Tuning an antibody against a bacterial DUF736 protein

The target is a bacterial DUF736 domain-containing protein: MTTIGIGTLYRNHDIIEGPVRTLLFQDRIRLVPNPHAAESPRAPDLLVYSGDDHEIGGAWACRREDRSVSYNVQIRDPHVSRPIHATLCQSTQDDDRFDLFWSH

The starting antibody Fv, with heavy (HC) and light (LC) chains each numbered sequentially, is: VH: QVQLVQSGAEVKKPGSSVKVSCKASGGSVFNFGVHWVRQAPGQGLEWMGIIYFFDGSTYYNQRFKGRVTITADESTSTAYMELSSLRSEDTAVYYCARGEGFGRYYDTLSVWGQGTLVTVSS VL: DIVMTQTPLSLSVTPGQPASISCRSSQSLLDSDGDNLLHWYLQKPGQSPQLLIYEASKRYSGVPDRFSGSGSGTDFTLKISRVEAEDVGVYYCMQDVQSPRTFGQGTKLEIK

Backbone model:
């Protein structure tokens, strides 16, 4: 039912970054390729860093049927009791733009 | 942890429609595709299509030529598959399936519903 | 559509002996990242299918290590090092590289 846009991020080389804003979480994040992604099927494809460069989560690529790029994103924020779950979707109009959506 | 529970068996006449439900429980609601796969008696598995709860996007096996409609209700975590213009050869067990958790096996059909027998007889 | 061909279609095995099932695709199953998008499922009698092997060679959680997968491109093999009674059922390969997803015909494994 409800997907809420919480950020617009842009790819610069291998890094996807930009501002994220929710009621309880406001930061500029960076999603960076995980050098250890191939070591475990449960390892994230991208690591999520805060504006202070702390690792705060991970992102897992989703093989969509139309082959569009999307990621399931998990962010752990000490200000909330549960992880933030979101979907990062590549724009159909701009290959370097990614929109981040949150749903409960 | 994730479970998929489907609606009960149905008996239908040729030319009618059937709508099978698939309710997910447990696990996080996310960008998960819910697949539909059927199996005619004594036969193999046939992929019918997929829906993503996140945005409602659907993709269909063209063999069904628009007879299949897959929908979802994110608020109840339930996907639906409707097959119209039923024929006797549509008699099959219909399964829903999806991935689970985080990791590269999201799309590998790691979780399956119990199946729903649909019998089409005159 | 990608055609998936399994051989043999039926297999009788003495308990404790190995078994081998072949799956061949009409097109390469390598994706752009070099992963083989070929998965193996077991359907035990009266049950839904269950995932055994994903991406050709990776064992799904909880699957015994007597199951192994190998192969690349168009030719893939599922091996059971020592068949047990609980391994009875029908084995399917499925390609996940393009829509529509397609399955092999199935290989029925029985105990002698």
């Amino acid at each position: 039912m409800t997907t809420i846009g919480i950020g617009t991020l842009y790819r610069n080389h291998d890094i996807i970054e930009g501002p994220v804003r929710t009621l309880l979480f406001q930061d500029r994040i960076r999603l960076v390729p995980n050098p250890h992604a191939a070591e475990s099927p449960r390892a994230p494809d991208l690591l999520v860093y805060s504006g202070d460069d702390h690792e705060i989560g991970g992102a897992w690529a989703c093989r969509r049927e139309d082959r569009s790029v999307s990621y399931n994103v998990q962010i752990r924020d000490p200000h909330v009791s549960r992880p933030i779950h979101a979907t990062l979707c590549q724009s159909t109009q701009d290959d370097d733009r990614f929109d981040l959506f949150w749903s409960h | 942890q994730v479970q998929l529970v489907q609606s009960g068996a149905e008996v239908k006449k040729p030319g009618s429609s059937v709508k099978v439900s698939c309710k997910a429980s447990g696990g996080s609601v996310f960008n998960f595709g819910v697949h539909w796969v059927r199996q005619a008696p004594g036969q193999g598995l046939e992929w019918m299509g997929i829906i993503y709860f996140f945005d409602g996007s659907t993709y269909y096996n063209q063999r069904f030529k628009g007879r299949v409609t897959i929908t979802a209700d994110e608020s109840t975590s339930t996907a639906y598959m409707e097959l119209s213009s039923l024929r006797s050869e549509d008699t099959a067990v219909y399964y829903c399936a999806r991935g689970e958790g985080f990791g590269r096996y999201y799309d590998t059909l790691s979780v399956w519903g119990q199946g729903t027998l649909v019998t089409v007889s005159s | 559509d990608i055609v998936m061909t399994q051989t043999p279609l039926s297999l009788s095995v003495t308990p404790g002996q190995p078994a081998s099932i072949s799956c061949r695709s009409s097109q390469s199953l390598l994706d752009s990242d070099g992963d083989n998008l070929l998965h193996w499922y077991l359907q035990k009698p009266g049950q839904s299918p269950q995932l055994l092997i994903y991406e050709a060679s990776k064992r799904y959680s909880g699957v015994p290590d007597r199951f192994s997968g190998s192969g690349s491109g168009t030719d893939f093999t599922l091996k059971i090092s020592r068949v047990e009674a609980e391994d009875v059922g029908v084995y399917y390969c499925m390609q996940d590289v393009q829509s529509p997803r397609t399955f092999g015909q199935g290989t029925k494994l029985e105990i002698k």

All structures and binding outcomes here are computed predictions, not measurements.

1. The first mutant combines HC S28H and HC S57A. HC Ser28 grazes target His85, and HC Ser57 hydrogen-bonds to target Arg64. Does predicted binding drop? No, it climbs, and this becomes the working design. HC His28 rests against target His85, while HC Ala57 gives up the hydrogen bond. The larger ring may add useful contact, though neither swap is tested alone.

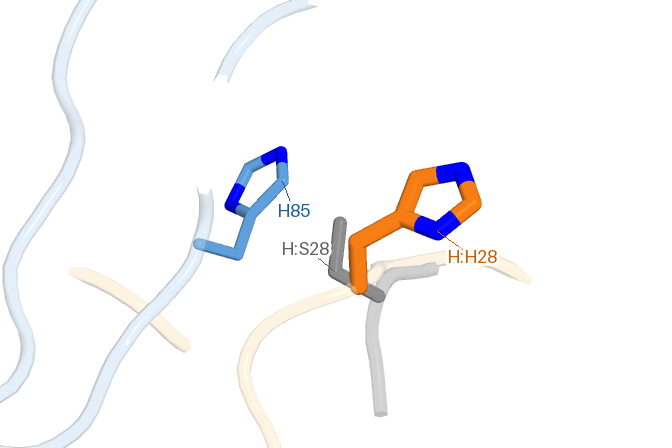
HC S28H beside target His85, with the old side chain gray, the new one orange and the target blue. The close-ups each come from a single predicted structure, whose polar contacts are dashed; only those that persist from model to model count as bonds in the text.

2. HC H28Y replaces the histidine lying against target His85, and LC Y60D changes a residue with no stable target contact. Do they leave modelled binding unchanged? No, it goes down. HC Tyr28 still meets target His85, while HC Asp107 loses its hydrogen bond to the backbone of target Arg63. These contacts offer no clear explanation.

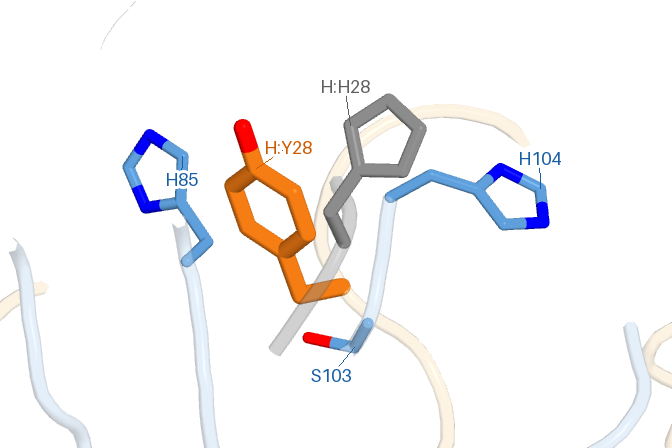
HC H28Y near target His85, Ser103 and His104, with the old binder laid onto the new pose.

3. HC Asp55 forms a salt bridge with target Arg64, and LC Leu37 leans on target Arg63. Does a mutant with HC D55Y and LC L37S lose predicted affinity? Yes, a great deal. The antibody can no longer be placed reliably on the target. Removing a charge partner from one arginine and a nonpolar surface from its neighbor plausibly undermines the hold on this loop.

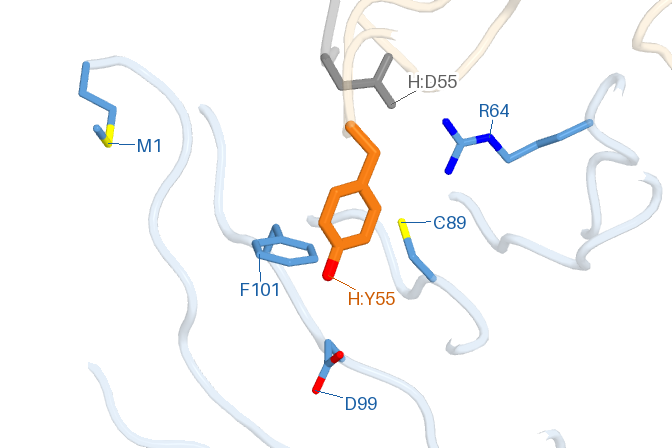
HC D55Y with target Met1, Arg64, Cys89, Asp99 and Phe101.

4. HC Arg104 pairs backbone to backbone with target Pro41 and sits near the like-charged target Arg63, whose backbone hydrogen-bonds to HC Asp107. Is HC R104Q with HC D107W a gain, a loss or neutral? A large predicted loss. No dependable binding pose emerges. A bulky tryptophan may fit poorly where a small acid sat, but the glutamine could also contribute.

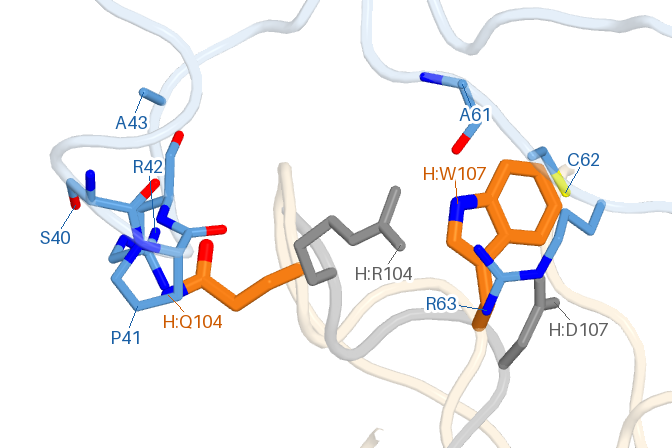
HC D107W and HC R104Q laid onto the earlier pose, near target Pro41, Arg42, Cys62 and Arg63.

5. HC R104H changes the same arginine beside target Pro41, and LC R101K alters a salt-bridge partner of target Glu65. What's the likely effect? Likely no real change, so the working design stays. HC His104 keeps the backbone bond and adds hydrogen bonds to target Asp45 and the backbone of target Ala43, while LC Lys101 preserves the bridge. Each seems to cover its predecessor's main job here.

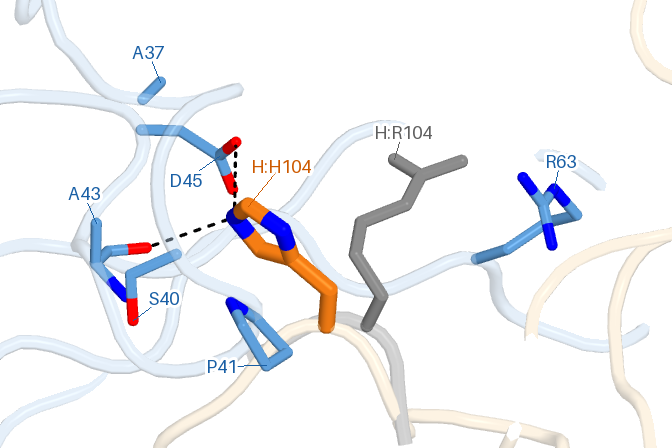
HC R104H among target Pro41, Ala43, Asp45 and Arg63.

6. HC Phe30 brushes target Ser103, while HC Asn31 hydrogen-bonds to target Arg64 and Ser70 and touches Thr87. Judge HC F30H with HC N31Q: does computed binding drop? Yes, it drops. HC His30 makes only glancing contacts, and HC Gln31 lies against target Asn72 without either hydrogen bond. Glutamine's extra carbon may carry its amide out of position.

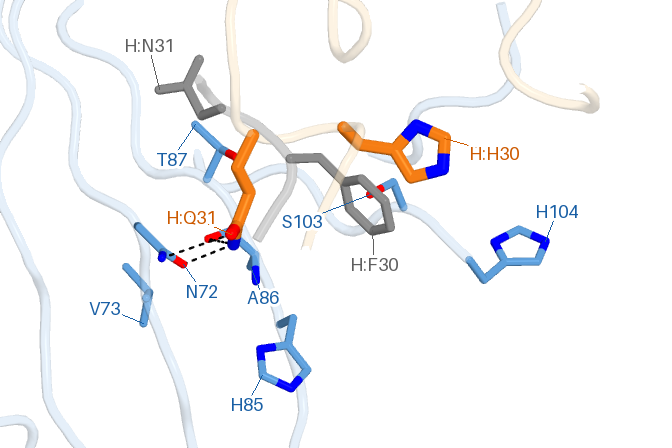
HC N31Q and HC F30H near target Asn72, His85, Thr87 and Ser103.

7. HC Tyr52 lies against target Arg64 and Glu65, hydrogen-bonding to the latter's backbone, and LC Ser99 also hydrogen-bonds to that glutamate. Do HC Y52F and LC S99E leave predicted binding unchanged? No, it falls steeply, and the complex has no trustworthy arrangement. Both swaps remove a hydroxyl, and one puts an acid beside an acid, so target Glu65 is probably left poorly accommodated.

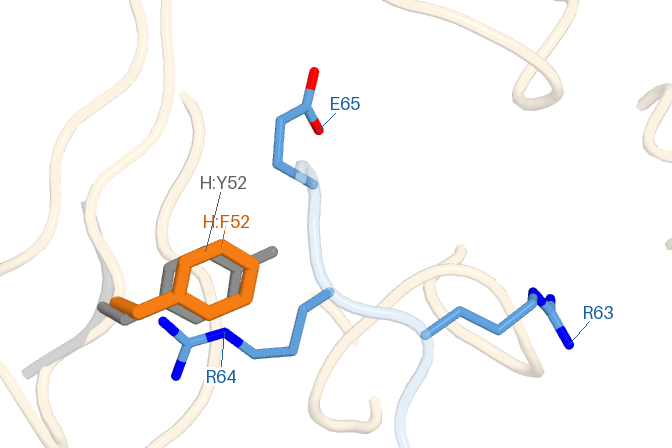
HC Y52F laid onto the earlier pose, with target Arg63, Arg64 and Glu65.

8. HC Y52E replaces that same tyrosine at target Arg64 and Glu65, and LC L37I reshapes the leucine against target Arg63. Does this mutant lose modelled affinity? Yes, heavily. Its placement is too uncertain to read contacts from. Trading an aromatic ring for a negative charge near target Glu65 looks the harsher change, although the isoleucine cannot be cleared.

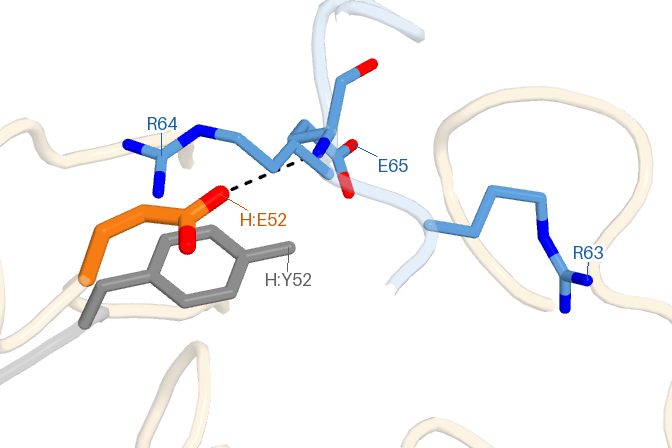
HC Y52E with target Arg63, Arg64 and Glu65.

9. HC Glu100 has no lasting contact with the target, and LC Asp96 only skims target Arg67. Would you call HC E100D with LC D96S a gain, a loss or neutral? A large predicted gain, and both swaps join the working design. HC Asp100 forms a salt bridge and a backbone hydrogen bond with target Arg42, which HC Tyr105 now touches too. LC Ser96 has no steady partner. The shorter acid seems better placed to engage the arginine, though the LC swap may help indirectly.

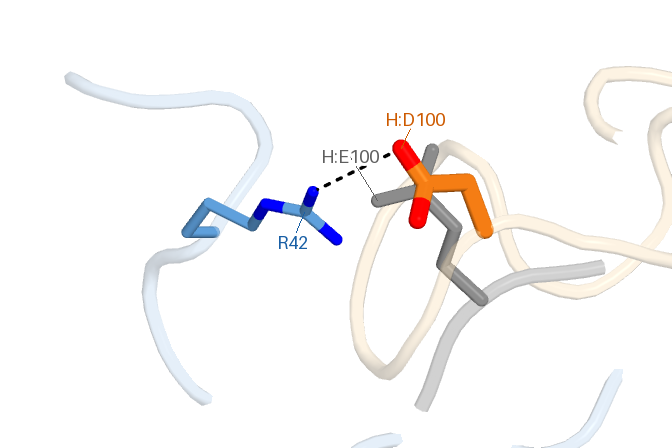
HC E100D beside target Arg42.

10. HC Phe30 now sits against target Thr3 and Ser103, while HC Tyr59 lines target Glu65 and Asp66 and hydrogen-bonds to the aspartate. What's the likely effect of HC F30Y with HC Y59F? A large expected loss in binding. HC Tyr30 keeps only target Ser103, HC Phe59 keeps its packing without the bond, and HC Asp107 loses a salt bridge to target Arg63. Either the added hydroxyl or the deleted one could be responsible.

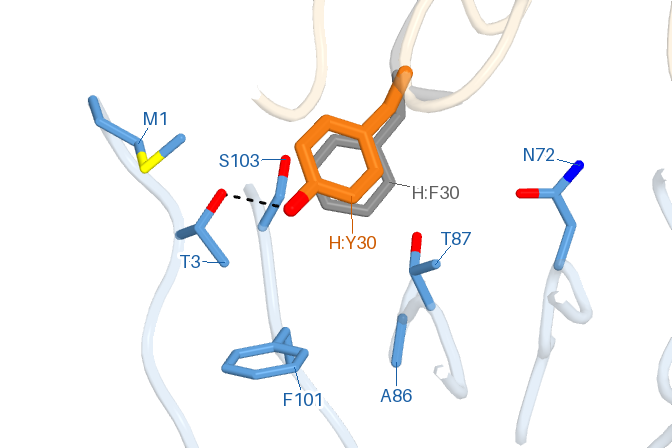
HC F30Y near target Thr3, Thr87, Phe101 and Ser103.

11. HC H28Y and HC R104H change the residues resting on target His85 and Pro41, respectively. Does predicted binding drop? Yes, sharply. Both contacts survive, and HC His104 hydrogen-bonds to target Asp45, but HC Asp100 and HC Tyr105 let go of target Arg42. That may explain the contrast with mutant 5, where HC R104H was tolerated in a design that had no such grip to lose.

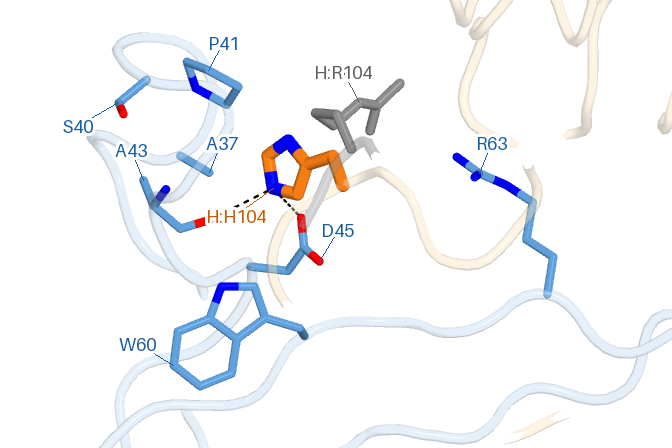
HC R104H with target Pro41, Asp45, Trp60 and Arg63.

12. HC Tyr106 covers target Cys62 and Arg63, and LC Arg101 bridges to target Glu65. Do HC Y106D and LC R101H leave computed binding unchanged? No, it goes far down. HC Asp106 reaches only the cysteine, and LC His101 offers a hydrogen bond in place of the salt bridge. Backbone bonds to target Pro41 and Arg42 also disappear. Lost aromatic bulk and weaker charge pairing may both matter.

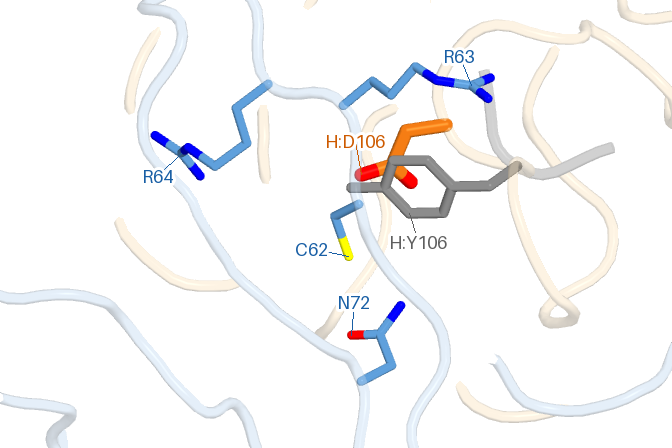
HC Y106D near target Cys62, Arg63, Arg64 and Asn72.

13. HC H35A trims a histidine at the fringe of target Glu65, and HC Y106N replaces the tyrosine over target Cys62 and Arg63. Does the mutant lose predicted affinity? Yes, by a wide margin. HC Ala35 makes no stable contact, HC Asn106 retains only the cysteine, and HC Phe102 leaves target Asn72. Mutant 12 shares those last two features, suggesting that the ring helps brace the surrounding HC loop.

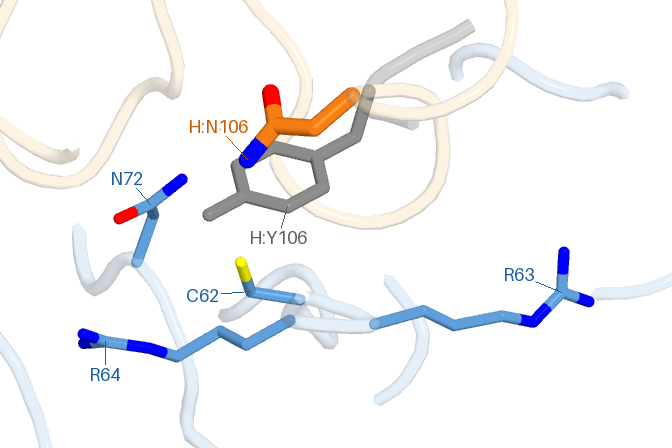
HC Y106N near target Cys62, Arg63, Arg64 and Asn72.

14. HC D100E lengthens the acid holding target Arg42, and LC K58Y changes a residue without a regular target partner. Gain, loss or neutral? A large modelled loss. Neither new side chain engages the target, and HC Tyr105 slips off target Arg42. This mirrors mutant 9 and supports the idea that length matters as well as charge, though again a second swap is present.

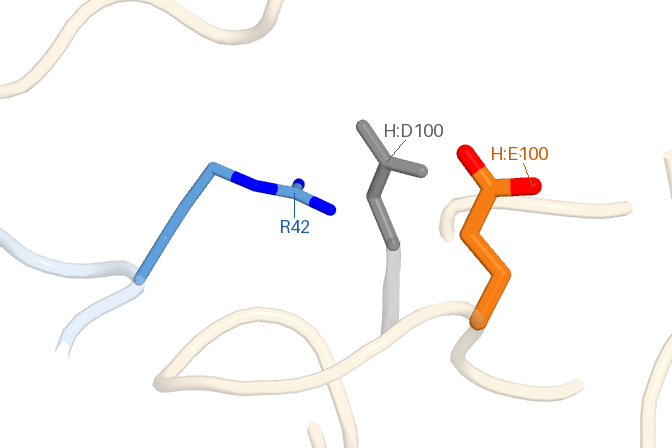
HC D100E beside target Arg42.

15. HC Asp107 and LC Arg101 form salt bridges with target Arg63 and Glu65, respectively. What should we expect from HC D107Y with LC R101K? Much weaker predicted binding. HC Tyr107 hydrogen-bonds to the backbone of target Ala61 and Arg63 but cannot pair charges. LC Lys101 keeps its bridge, while HC Trp47 and HC Tyr52 lose their packing against target Glu65. Since lysine was tolerated in mutant 5, the bulky, uncharged tyrosine is the likelier cause.

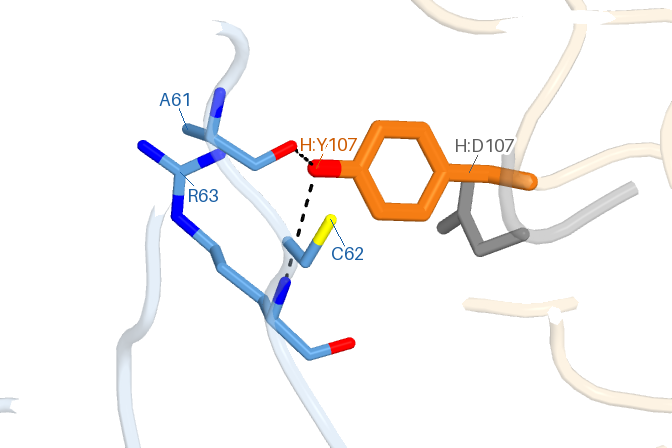
HC D107Y with target Ala61, Cys62 and Arg63.

16. HC Phe53 has no consistent target contact, whereas LC Ser99 hydrogen-bonds to target Glu65. Judge HC F53E with LC S99R: does computed binding drop? Yes, severely, leaving no convincing docked structure. Arginine complements glutamate in charge but may be too large for the serine's spot, as glutamate may have been in mutant 7. The HC swap could also disturb its own loop.

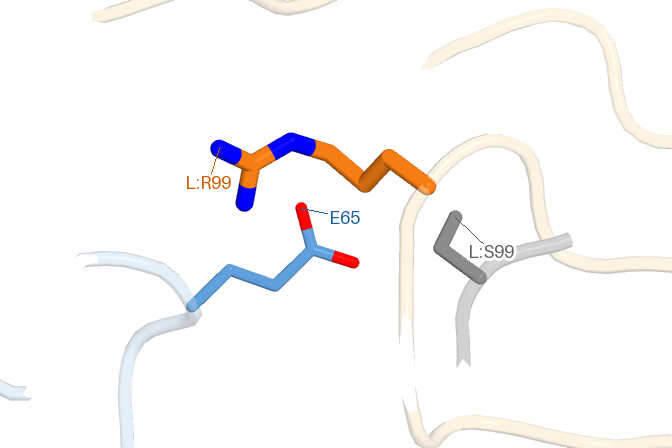
LC S99R beside target Glu65.

17. HC Phe54 nestles among target Thr3, Thr87, Cys89 and Phe101, and LC Glu55 forms a salt bridge with target Arg63. Do HC F54H and LC E55D leave predicted binding unchanged? No, it declines greatly. HC His54 gains a backbone hydrogen bond with target Thr3 but packs only against Cys89, and LC Asp55 loses the bridge. Histidine is probably too polar for this patch, and aspartate too short to reach.

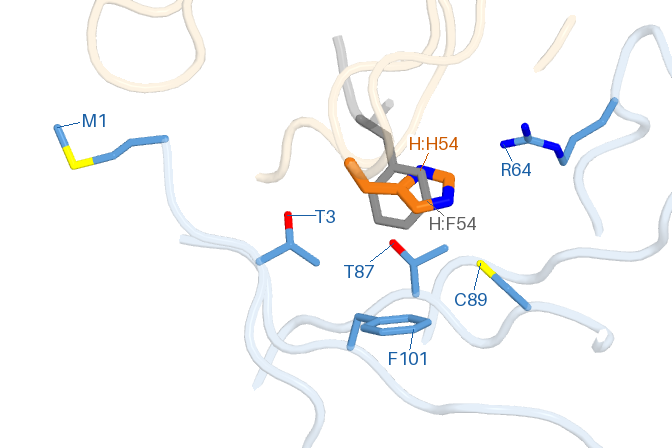
HC F54H among target Thr3, Thr87, Cys89 and Phe101.

The best design is mutant 9, which carries HC S28H, HC S57A, HC E100D and LC D96S and is predicted to bind far better than the start: VH: QVQLVQSGAEVKKPGSSVKVSCKASGGHVFNFGVHWVRQAPGQGLEWMGIIYFFDGATYYNQRFKGRVTITADESTSTAYMELSSLRSEDTAVYYCARGDGFGRYYDTLSVWGQGTLVTVSS VL: DIVMTQTPLSLSVTPGQPASISCRSSQSLLDSDGDNLLHWYLQKPGQSPQLLIYEASKRYSGVPDRFSGSGSGTDFTLKISRVEAEDVGVYYCMQSVQSPRTFGQGTKLEIK

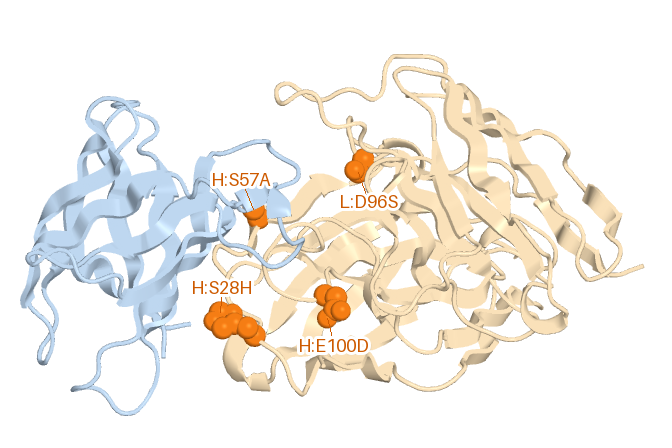
The final complex, with the target pale blue, the binder pale orange and side chains that differ from the start as orange spheres.

The predictions favor a binder that matches the target's Arg63 to Asp66 loop charge for charge. HC Asp107, LC Asp31 and LC Glu55 surround target Arg63, HC Asp55 meets target Arg64, and a positive side chain at LC 101 answers target Glu65. Hydrogen bonds from HC Asn31, HC Tyr52, HC Tyr59 and the small LC Ser99 complete this grip.

Around that loop, the models prefer a short acid at HC 100 for target Arg42, phenylalanine at HC 54 for the strand surface around target Cys89 and Phe101, tyrosine at HC 106 over target Cys62 and Arg63, and histidine at HC 28 against target His85.

They disfavor acids beside target Glu65, bulky rings at HC 107, long side chains at LC 99 and small polar ones at HC 106. Even aspartate and glutamate appear not to be interchangeable. Because every swap came with a partner, each of these single-position preferences remains an inference.